The target is SpoIIAA, an anti-anti-sigma factor from the Chlorobium/Pelodictyon group: MEFSVDTSAGVRVGVAILPERIDAASCAELQAAAAGWLKQTANLVFDCSGLDFIDSSGLGVLVSTLRKTIEQDGDLKLACLGMKASMLMELTKAKRLFSIHPDAVSAIAAFHGGVRQ

The starting design is a 66-residue, three-helix minibinder: SEESEESSEERKERVEKLKKKIYREIEKEGDNPVAREAAKKLLKLIFEDIEDEEVLERLLQRFLNN

Modelled complex:
Amino acid sequence: MEFSVDTSAGVRVGVAILPERIDAASCAELQAAAAGWLKQTANLVFDCSGLDFIDSSGLGVLVSTLRKTIEQDGDLKLACLGMKASMLMELTKAKRLFSIHPDAVSAIAAFHGGVRQ
Amino acid sequence: SEESEESSEERKERVEKLKKKIYREIEKEGDNPVAREAAKKLLKLIFEDIEDEEVLERLLQRFLNN
Repeated sequence: MEFSVDTSAGVRVGVAILPERIDAASCAELQAAAAGWLKQTANLVFDCSGLDFIDSSGLGVLVSTLRKTIEQDGDLKLACLGMKASMLMELTKAKRLFSIHPDAVSAIAAFHGGVRQ
Repeated sequence: SEESEESSEERKERVEKLKKKIYREIEKEGDNPVAREAAKKLLKLIFEDIEDEEVLERLLQRFLNN
């Protein structure tokens, strides 16, 4: 999983590229990685462009990470959701919790305006 | 400014009202048993790991307002 910090917005925005699959076997690695990323910034973008499969375990890590960003007065934004991930988030109503964007650039830009939803 | 002390009981009551409102919305929109069960799993994830009720209240409000 690649992670970089973008400062072009005038605030620190961490951008993580998610792996192809997040399920019960792999979600602990994402959770541990996110704990490290949160030490660098509370403003996170998860780039989902390479994410092909996610289940309820993976969704749980996304919700837990969102909670932790909110604890630090930040946010977790999702970019480039594929069809399968989008359907899971619609079915579970998780779309109501997340700020969702077509690409990482627009997700990063959403931190510029101090967007609160 | 001089603020009234908010007891943890007052926040707990607001959180419980938010949870009840969310459950009512899920029952109305989620006639599909699969969708209803999936939404209940999400609520369980929100509720079980959050000790800070201020954070919980903000997440529940976000759920209701989006």

The target's site is largely helical, with a nonpolar surface around Leu59, Val63, Leu66, Ile70, Leu91 and Leu97 and charges at Arg67, Asp75, Lys93 and Arg96. Structures and outcomes here are all computed, with nothing measured. Each design alters the incumbent, the best binder so far.

## Design 1

What Gly30Ser with Asp49Gln does to predicted binding is improve it, and both are carried forward. Binder position 30, in a loop, makes no steady contact either way. In helix 2, Asp49 only grazes the target's Arg67, whereas Gln49 hydrogen-bonds to Ser64 and the Gly60 backbone and makes a backbone hydrogen bond with Arg67. The longer, neutral amide probably supplies the gain.

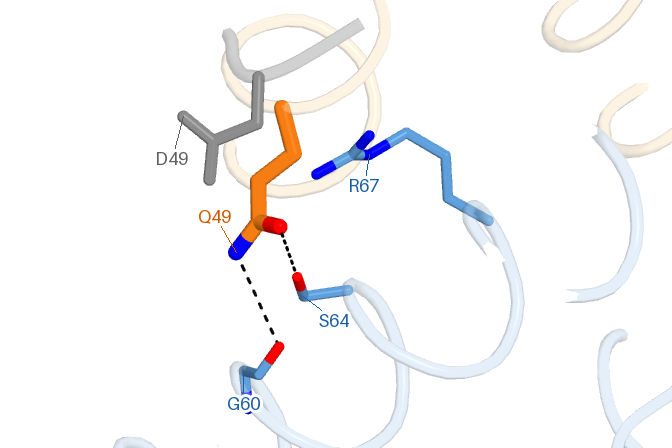
Asp49Gln beside target Gly60, Ser64 and Arg67, with the old side chain gray, the new one orange and target residues blue. Each close-up shows one of several predicted models, with close polar atoms joined by dashes; only those that persist from model to model count as bonds in the text.

## Design 2

The modelled interaction of the Ala38Leu, Ile46Glu variant is far weaker than the incumbent's. Leu38 keeps the target's Thr92 but loses Leu91. Glu46 leaves target Leu97 for Gly60 and Val63, where a carboxylate probably pays for burial without a compensating charge.

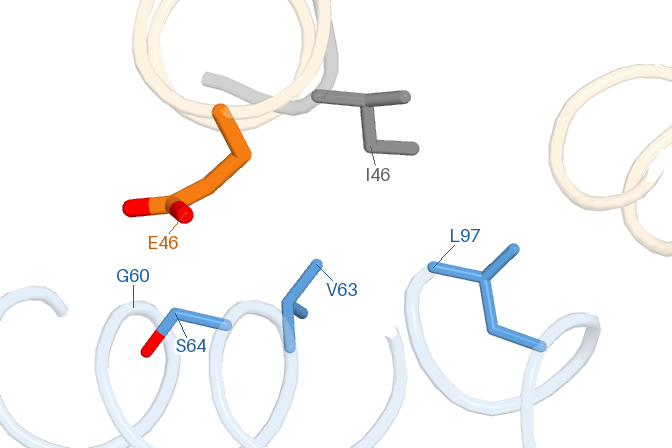
Ile46Glu with target Gly60, Val63, Ser64 and Leu97.

## Design 3

Predicted affinity drops sharply with Arg62Ile and Asn66Trp. In helix 3, Arg62 pairs with the target's Asp75 and hydrogen-bonds to the Leu97 backbone, while binder Asn66 bonds to the backbone of target Arg96. Isoleucine cannot replace arginine's polar links, but the variant has no reliable pose and either substitution could be responsible.

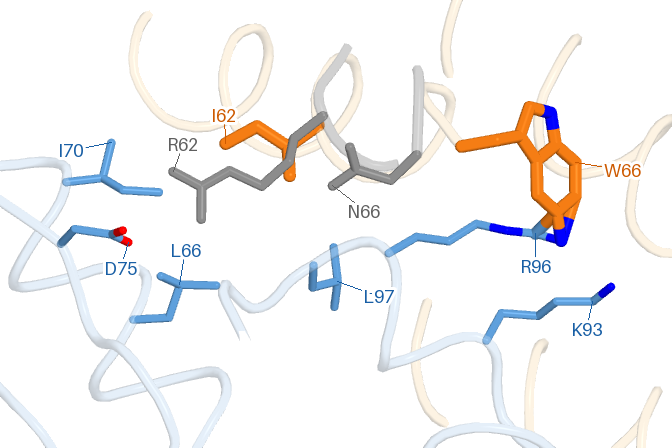
Arg62Ile and Asn66Trp near target Asp75, Arg96 and Leu97.

## Design 4

Glu29Asn with Asn66Leu greatly reduces predicted binding. Neutral Asn29 forfeits salt bridges to the target's Lys93 and Arg96, and Leu66 lacks the amide that bonded to the Arg96 backbone. Neither finds a steady replacement contact.

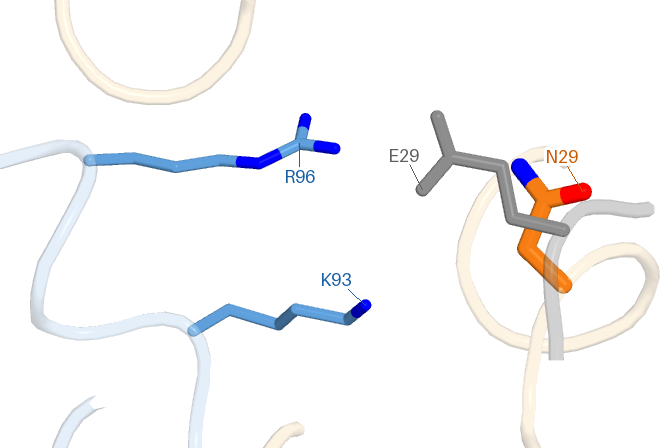
Glu29Asn with target Lys93 and Arg96.

## Design 5

The Glu25Tyr, Ala35Val variant loses computed strength against the incumbent. Tyr25, in helix 1, trades a salt bridge with target Arg96 for a hydrogen bond and packing, and Val35 rests more fully on target Leu91. Binder Glu29 also loses its bridge to Arg96, which may outweigh the added packing.

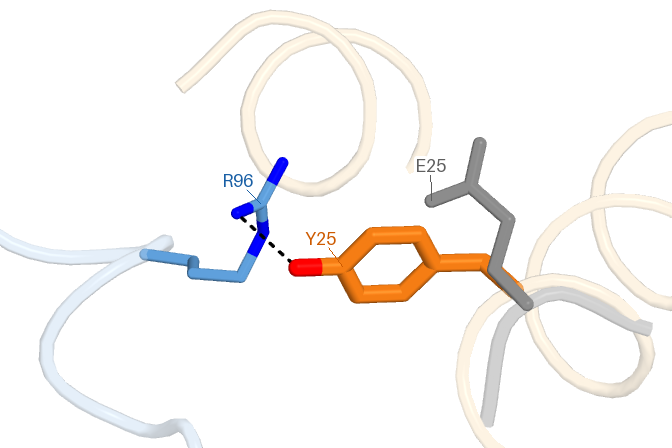
Glu25Tyr with target Arg96.

## Design 6

Expected affinity goes down with Leu42Ile and Leu45Asn, both in helix 2. Leu42 spans the target's Leu59, Thr92, Ala94 and Leu97, but Ile42, branching nearer the backbone, retains only Thr92. Polar Asn45 gives up target Gly60. Both changes appear to loosen the nonpolar center.

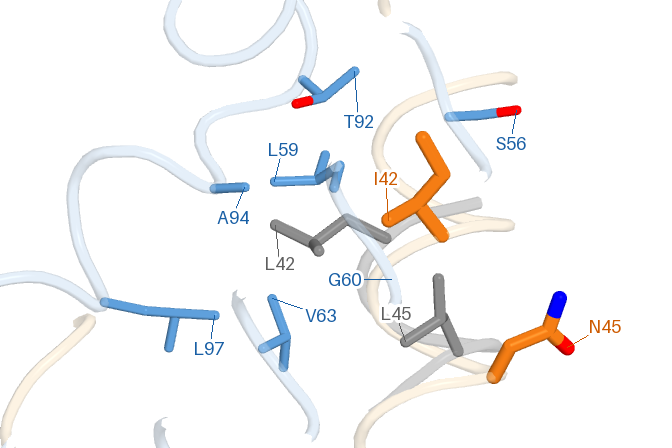
Leu42Ile and Leu45Asn near target Leu59, Gly60, Thr92, Ala94 and Leu97.

## Design 7

Leu42Ala with Leu64Tyr leaves predicted binding far below the incumbent's. Ala42 is too short to hold any of leucine's partners, and binder Ala38 and Ala39 lose their packing too. Leu64 only brushes target Arg96 and Tyr64 makes no steady contact, so position 42 is the likelier cause.

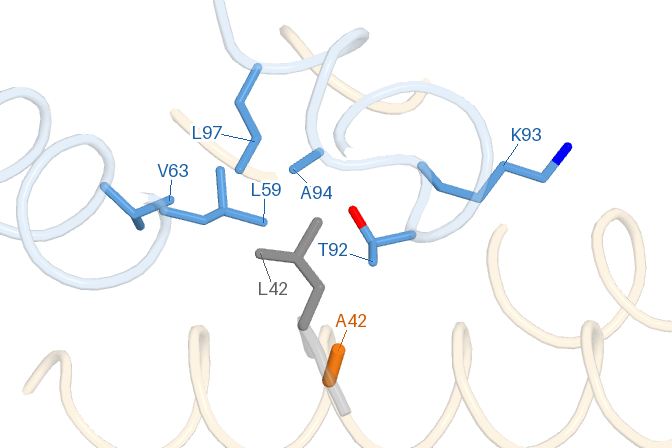
Leu42Ala with target Leu59, Thr92, Ala94 and Leu97.

## Design 8

The modelled interaction weakens greatly with Glu25Gln and Gln49Ala. Gln25 keeps a hydrogen bond to target Arg96 without the charge pairing. Ala49 abandons the bonds to target Gly60, Ser64 and Arg67, consistent with the apparent value of glutamine here.

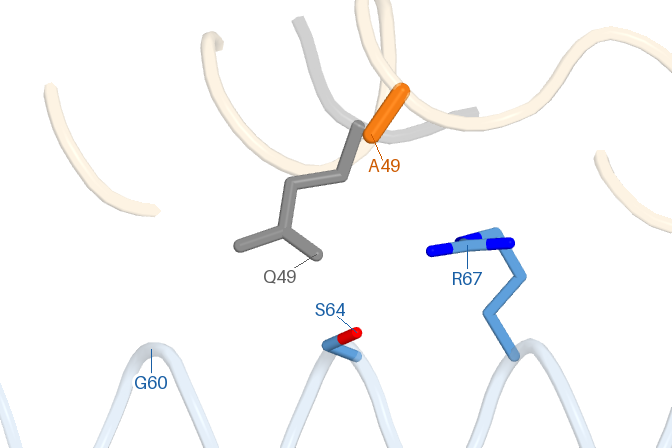
Gln49Ala with target Gly60, Ser64 and Arg67.

## Design 9

Predicted affinity falls with Glu25Val and Ala38Ile. Val25 hardly reaches target Arg96, and Ile38 loses target Leu91 and merely skims Thr92. As with Leu38, a larger side chain makes less contact than alanine, suggesting that helix 2 needs a close approach here.

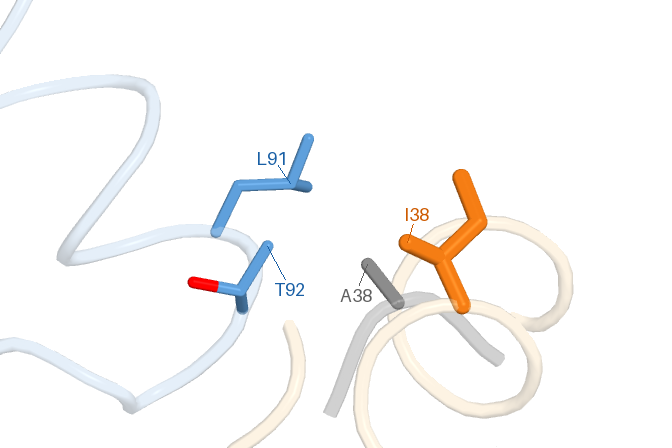
Ala38Ile with target Leu91 and Thr92.

## Design 10

Ala39Thr with Arg62Ala sharply reduces predicted binding. Threonine adds bulk where Ala39 meets target Lys93, and Ala62 cannot form arginine's links to target Asp75 and Leu97. No dependable pose emerges to separate the effects.

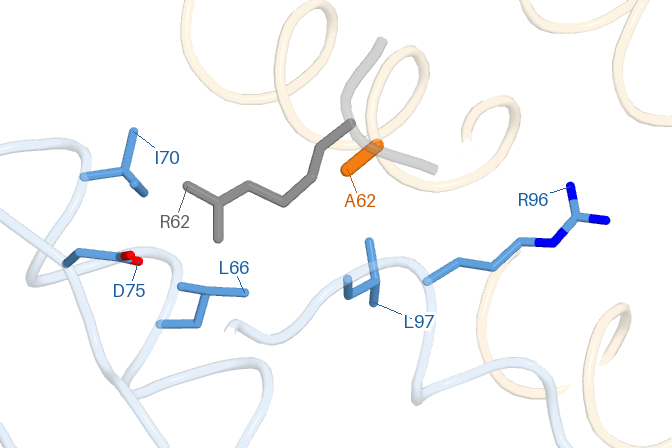
Arg62Ala, laid onto the incumbent's pose, near target Asp75, Arg96 and Leu97.

## Design 11

The Leu59Phe, Arg62Asp variant loses much of the incumbent's computed strength. A ring replaces the binder leucine lying against target Leu66, and Asp62 would face target Asp75 with a like charge. Repulsion is plausible, although the pose is too uncertain to show it.

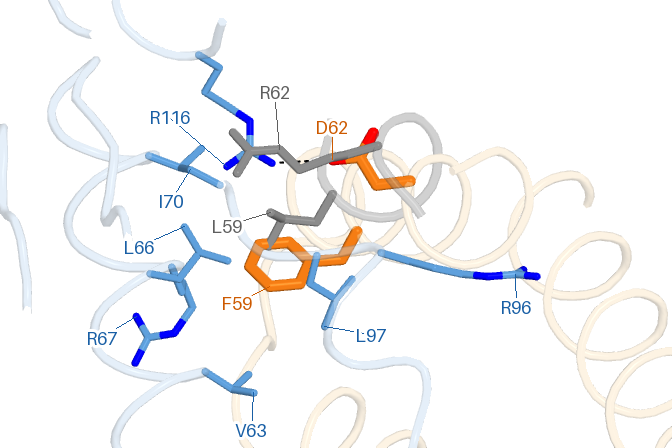
Leu59Phe and Arg62Asp near target Leu66, Ile70, Arg96 and Leu97.

## Design 12

Expected affinity rises with Glu25Leu and Leu59Ile, giving a new incumbent. Leu25 exchanges the salt bridge for packing on target Arg96, whose long side chain offers nonpolar surface. Binder Ile59 meets target Ile70 in place of Leu66. Binder Leu45 gains target Leu59, and Gln49 gains Val63 while losing its Gly60 bond. Neither substitution can be credited alone, but charge at 25 appears dispensable.

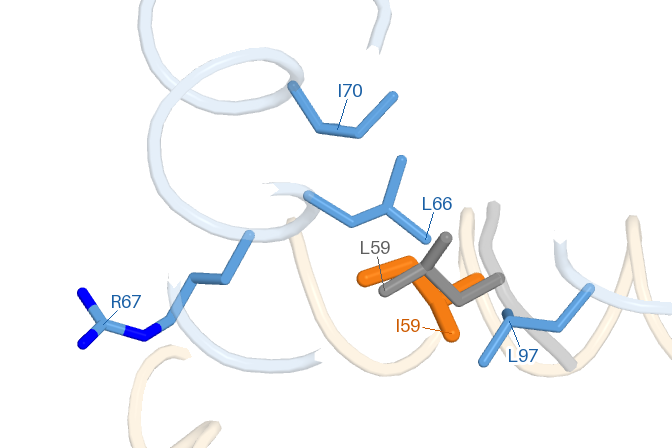
Leu59Ile with target Leu66, Arg67, Ile70 and Leu97.

## Design 13

What Glu29Asp with Val55Thr does to predicted binding is essentially nothing, so the incumbent stays. The shorter Asp29 still pairs with target Arg96. Thr55, in helix 3, keeps target Glu71 and releases Ile70, apparently at little cost.

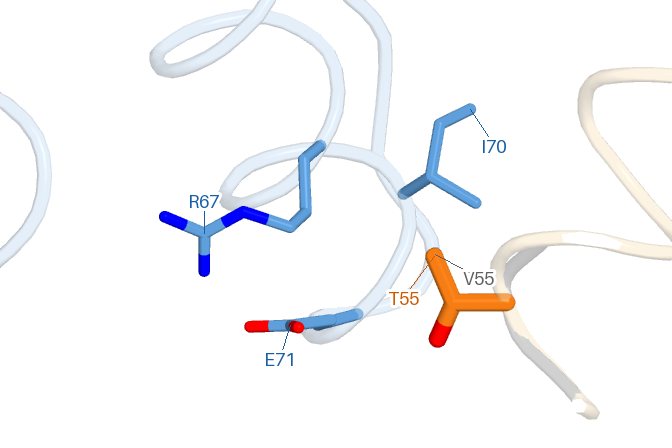
Val55Thr with target Arg67, Ile70 and Glu71.

## Design 14

The modelled interaction becomes far weaker with Leu45Met and Arg62Asp. Methionine replaces the leucine against target Leu59 and Gly60, but no credible pose remains in which to judge it. Every replacement of Arg62 has ended this way despite different companion substitutions, implicating the loss of arginine.

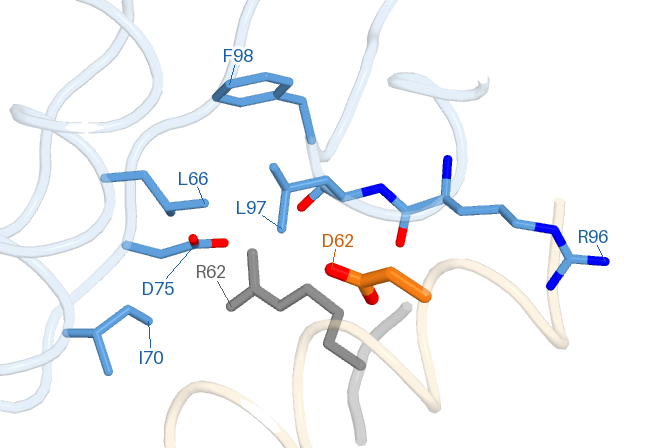
Arg62Asp, laid onto the incumbent's pose, near target Asp75, Arg96 and Leu97.

## Design 15

Predicted affinity goes up with Leu45Ile and Glu51Pro, and both join the incumbent. Ile45 keeps target Leu59 and trades Gly60 for Ser56 and Val63, while binder Ile46 and Ile50 also gain Val63. Pro51 just touches target Arg67 and may stiffen a loop where glutamate had no steady partner. The added packing seems to outweigh the lost bridge from binder Arg58 to target Asp73.

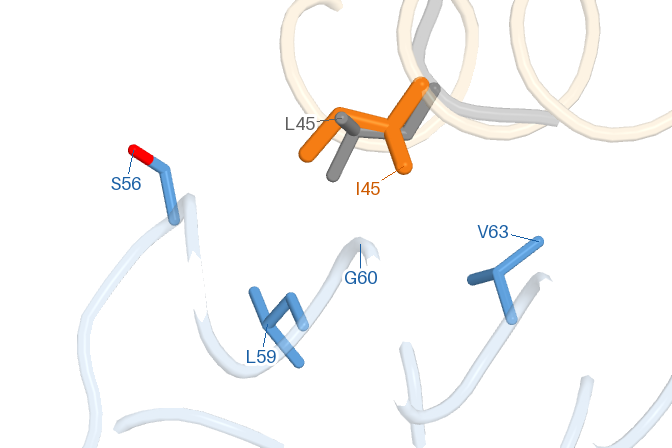
Leu45Ile with target Ser56, Leu59, Gly60 and Val63.

## Design 16

Ala39Ser with Val55Thr leaves predicted binding about the same, and neither is kept. Ser39 stays against target Lys93 and hydrogen-bonds to the Leu91 and Thr92 backbones, while Thr55 rests on target Glu71. The new bonds may only repay the cost of shedding water.

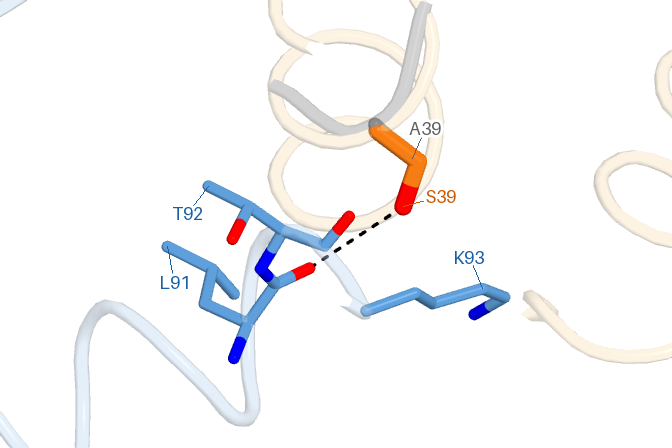
Ala39Ser with target Leu91, Thr92 and Lys93.

## Design 17

The Ala38Thr, Gln49Met variant loses computed strength against the incumbent. Thr38 keeps target Leu91 and Thr92, and Met49 keeps Val63, Ser64 and the backbone bond to Arg67. The contacts explain little, though binder Ala39 loses target Lys93, as with every enlargement at 38.

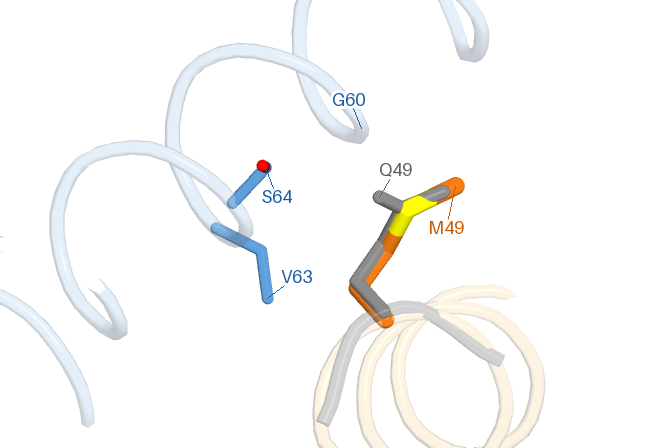
Gln49Met with target Gly60, Val63 and Ser64.

## The resulting binder

Design 15 is best overall, with a confidently modelled interface and far better predicted binding than the start. It carries Glu25Leu, Gly30Ser, Leu45Ile, Asp49Gln, Glu51Pro and Leu59Ile.

Its sequence is: SEESEESSEERKERVEKLKKKIYRLIEKESDNPVAREAAKKLLKIIFEQIPDEEVLERILQRFLNN

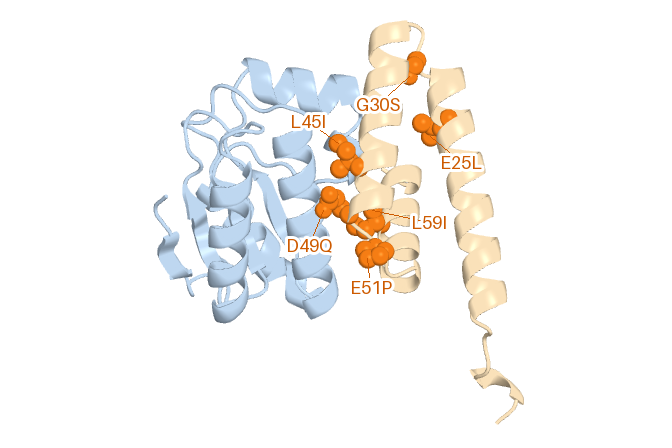
The final complex, with the target pale blue, the binder pale orange and side chains that differ from the start as orange spheres.

The predictions favor an aliphatic center, with binder Leu42, Ile45, Ile46 and Ile59 covering the target's Leu59, Val63, Leu66, Ile70, Ala94 and Leu97. Around it they favor arginine at 62 facing target Asp75, glutamine at 49 beside Ser64, and small residues at 38 and 39 against Leu91 through Lys93. Target Arg96 is well served by leucine at 25, an acid at 29 and asparagine at 66, while binder position 55 tolerates threonine.

Since substitutions come in pairs, individual preferences remain inferences. The predictions argue against replacing Arg62, shrinking or reshaping Leu42, enlarging Ala38, and putting polar or charged side chains at 45 and 46.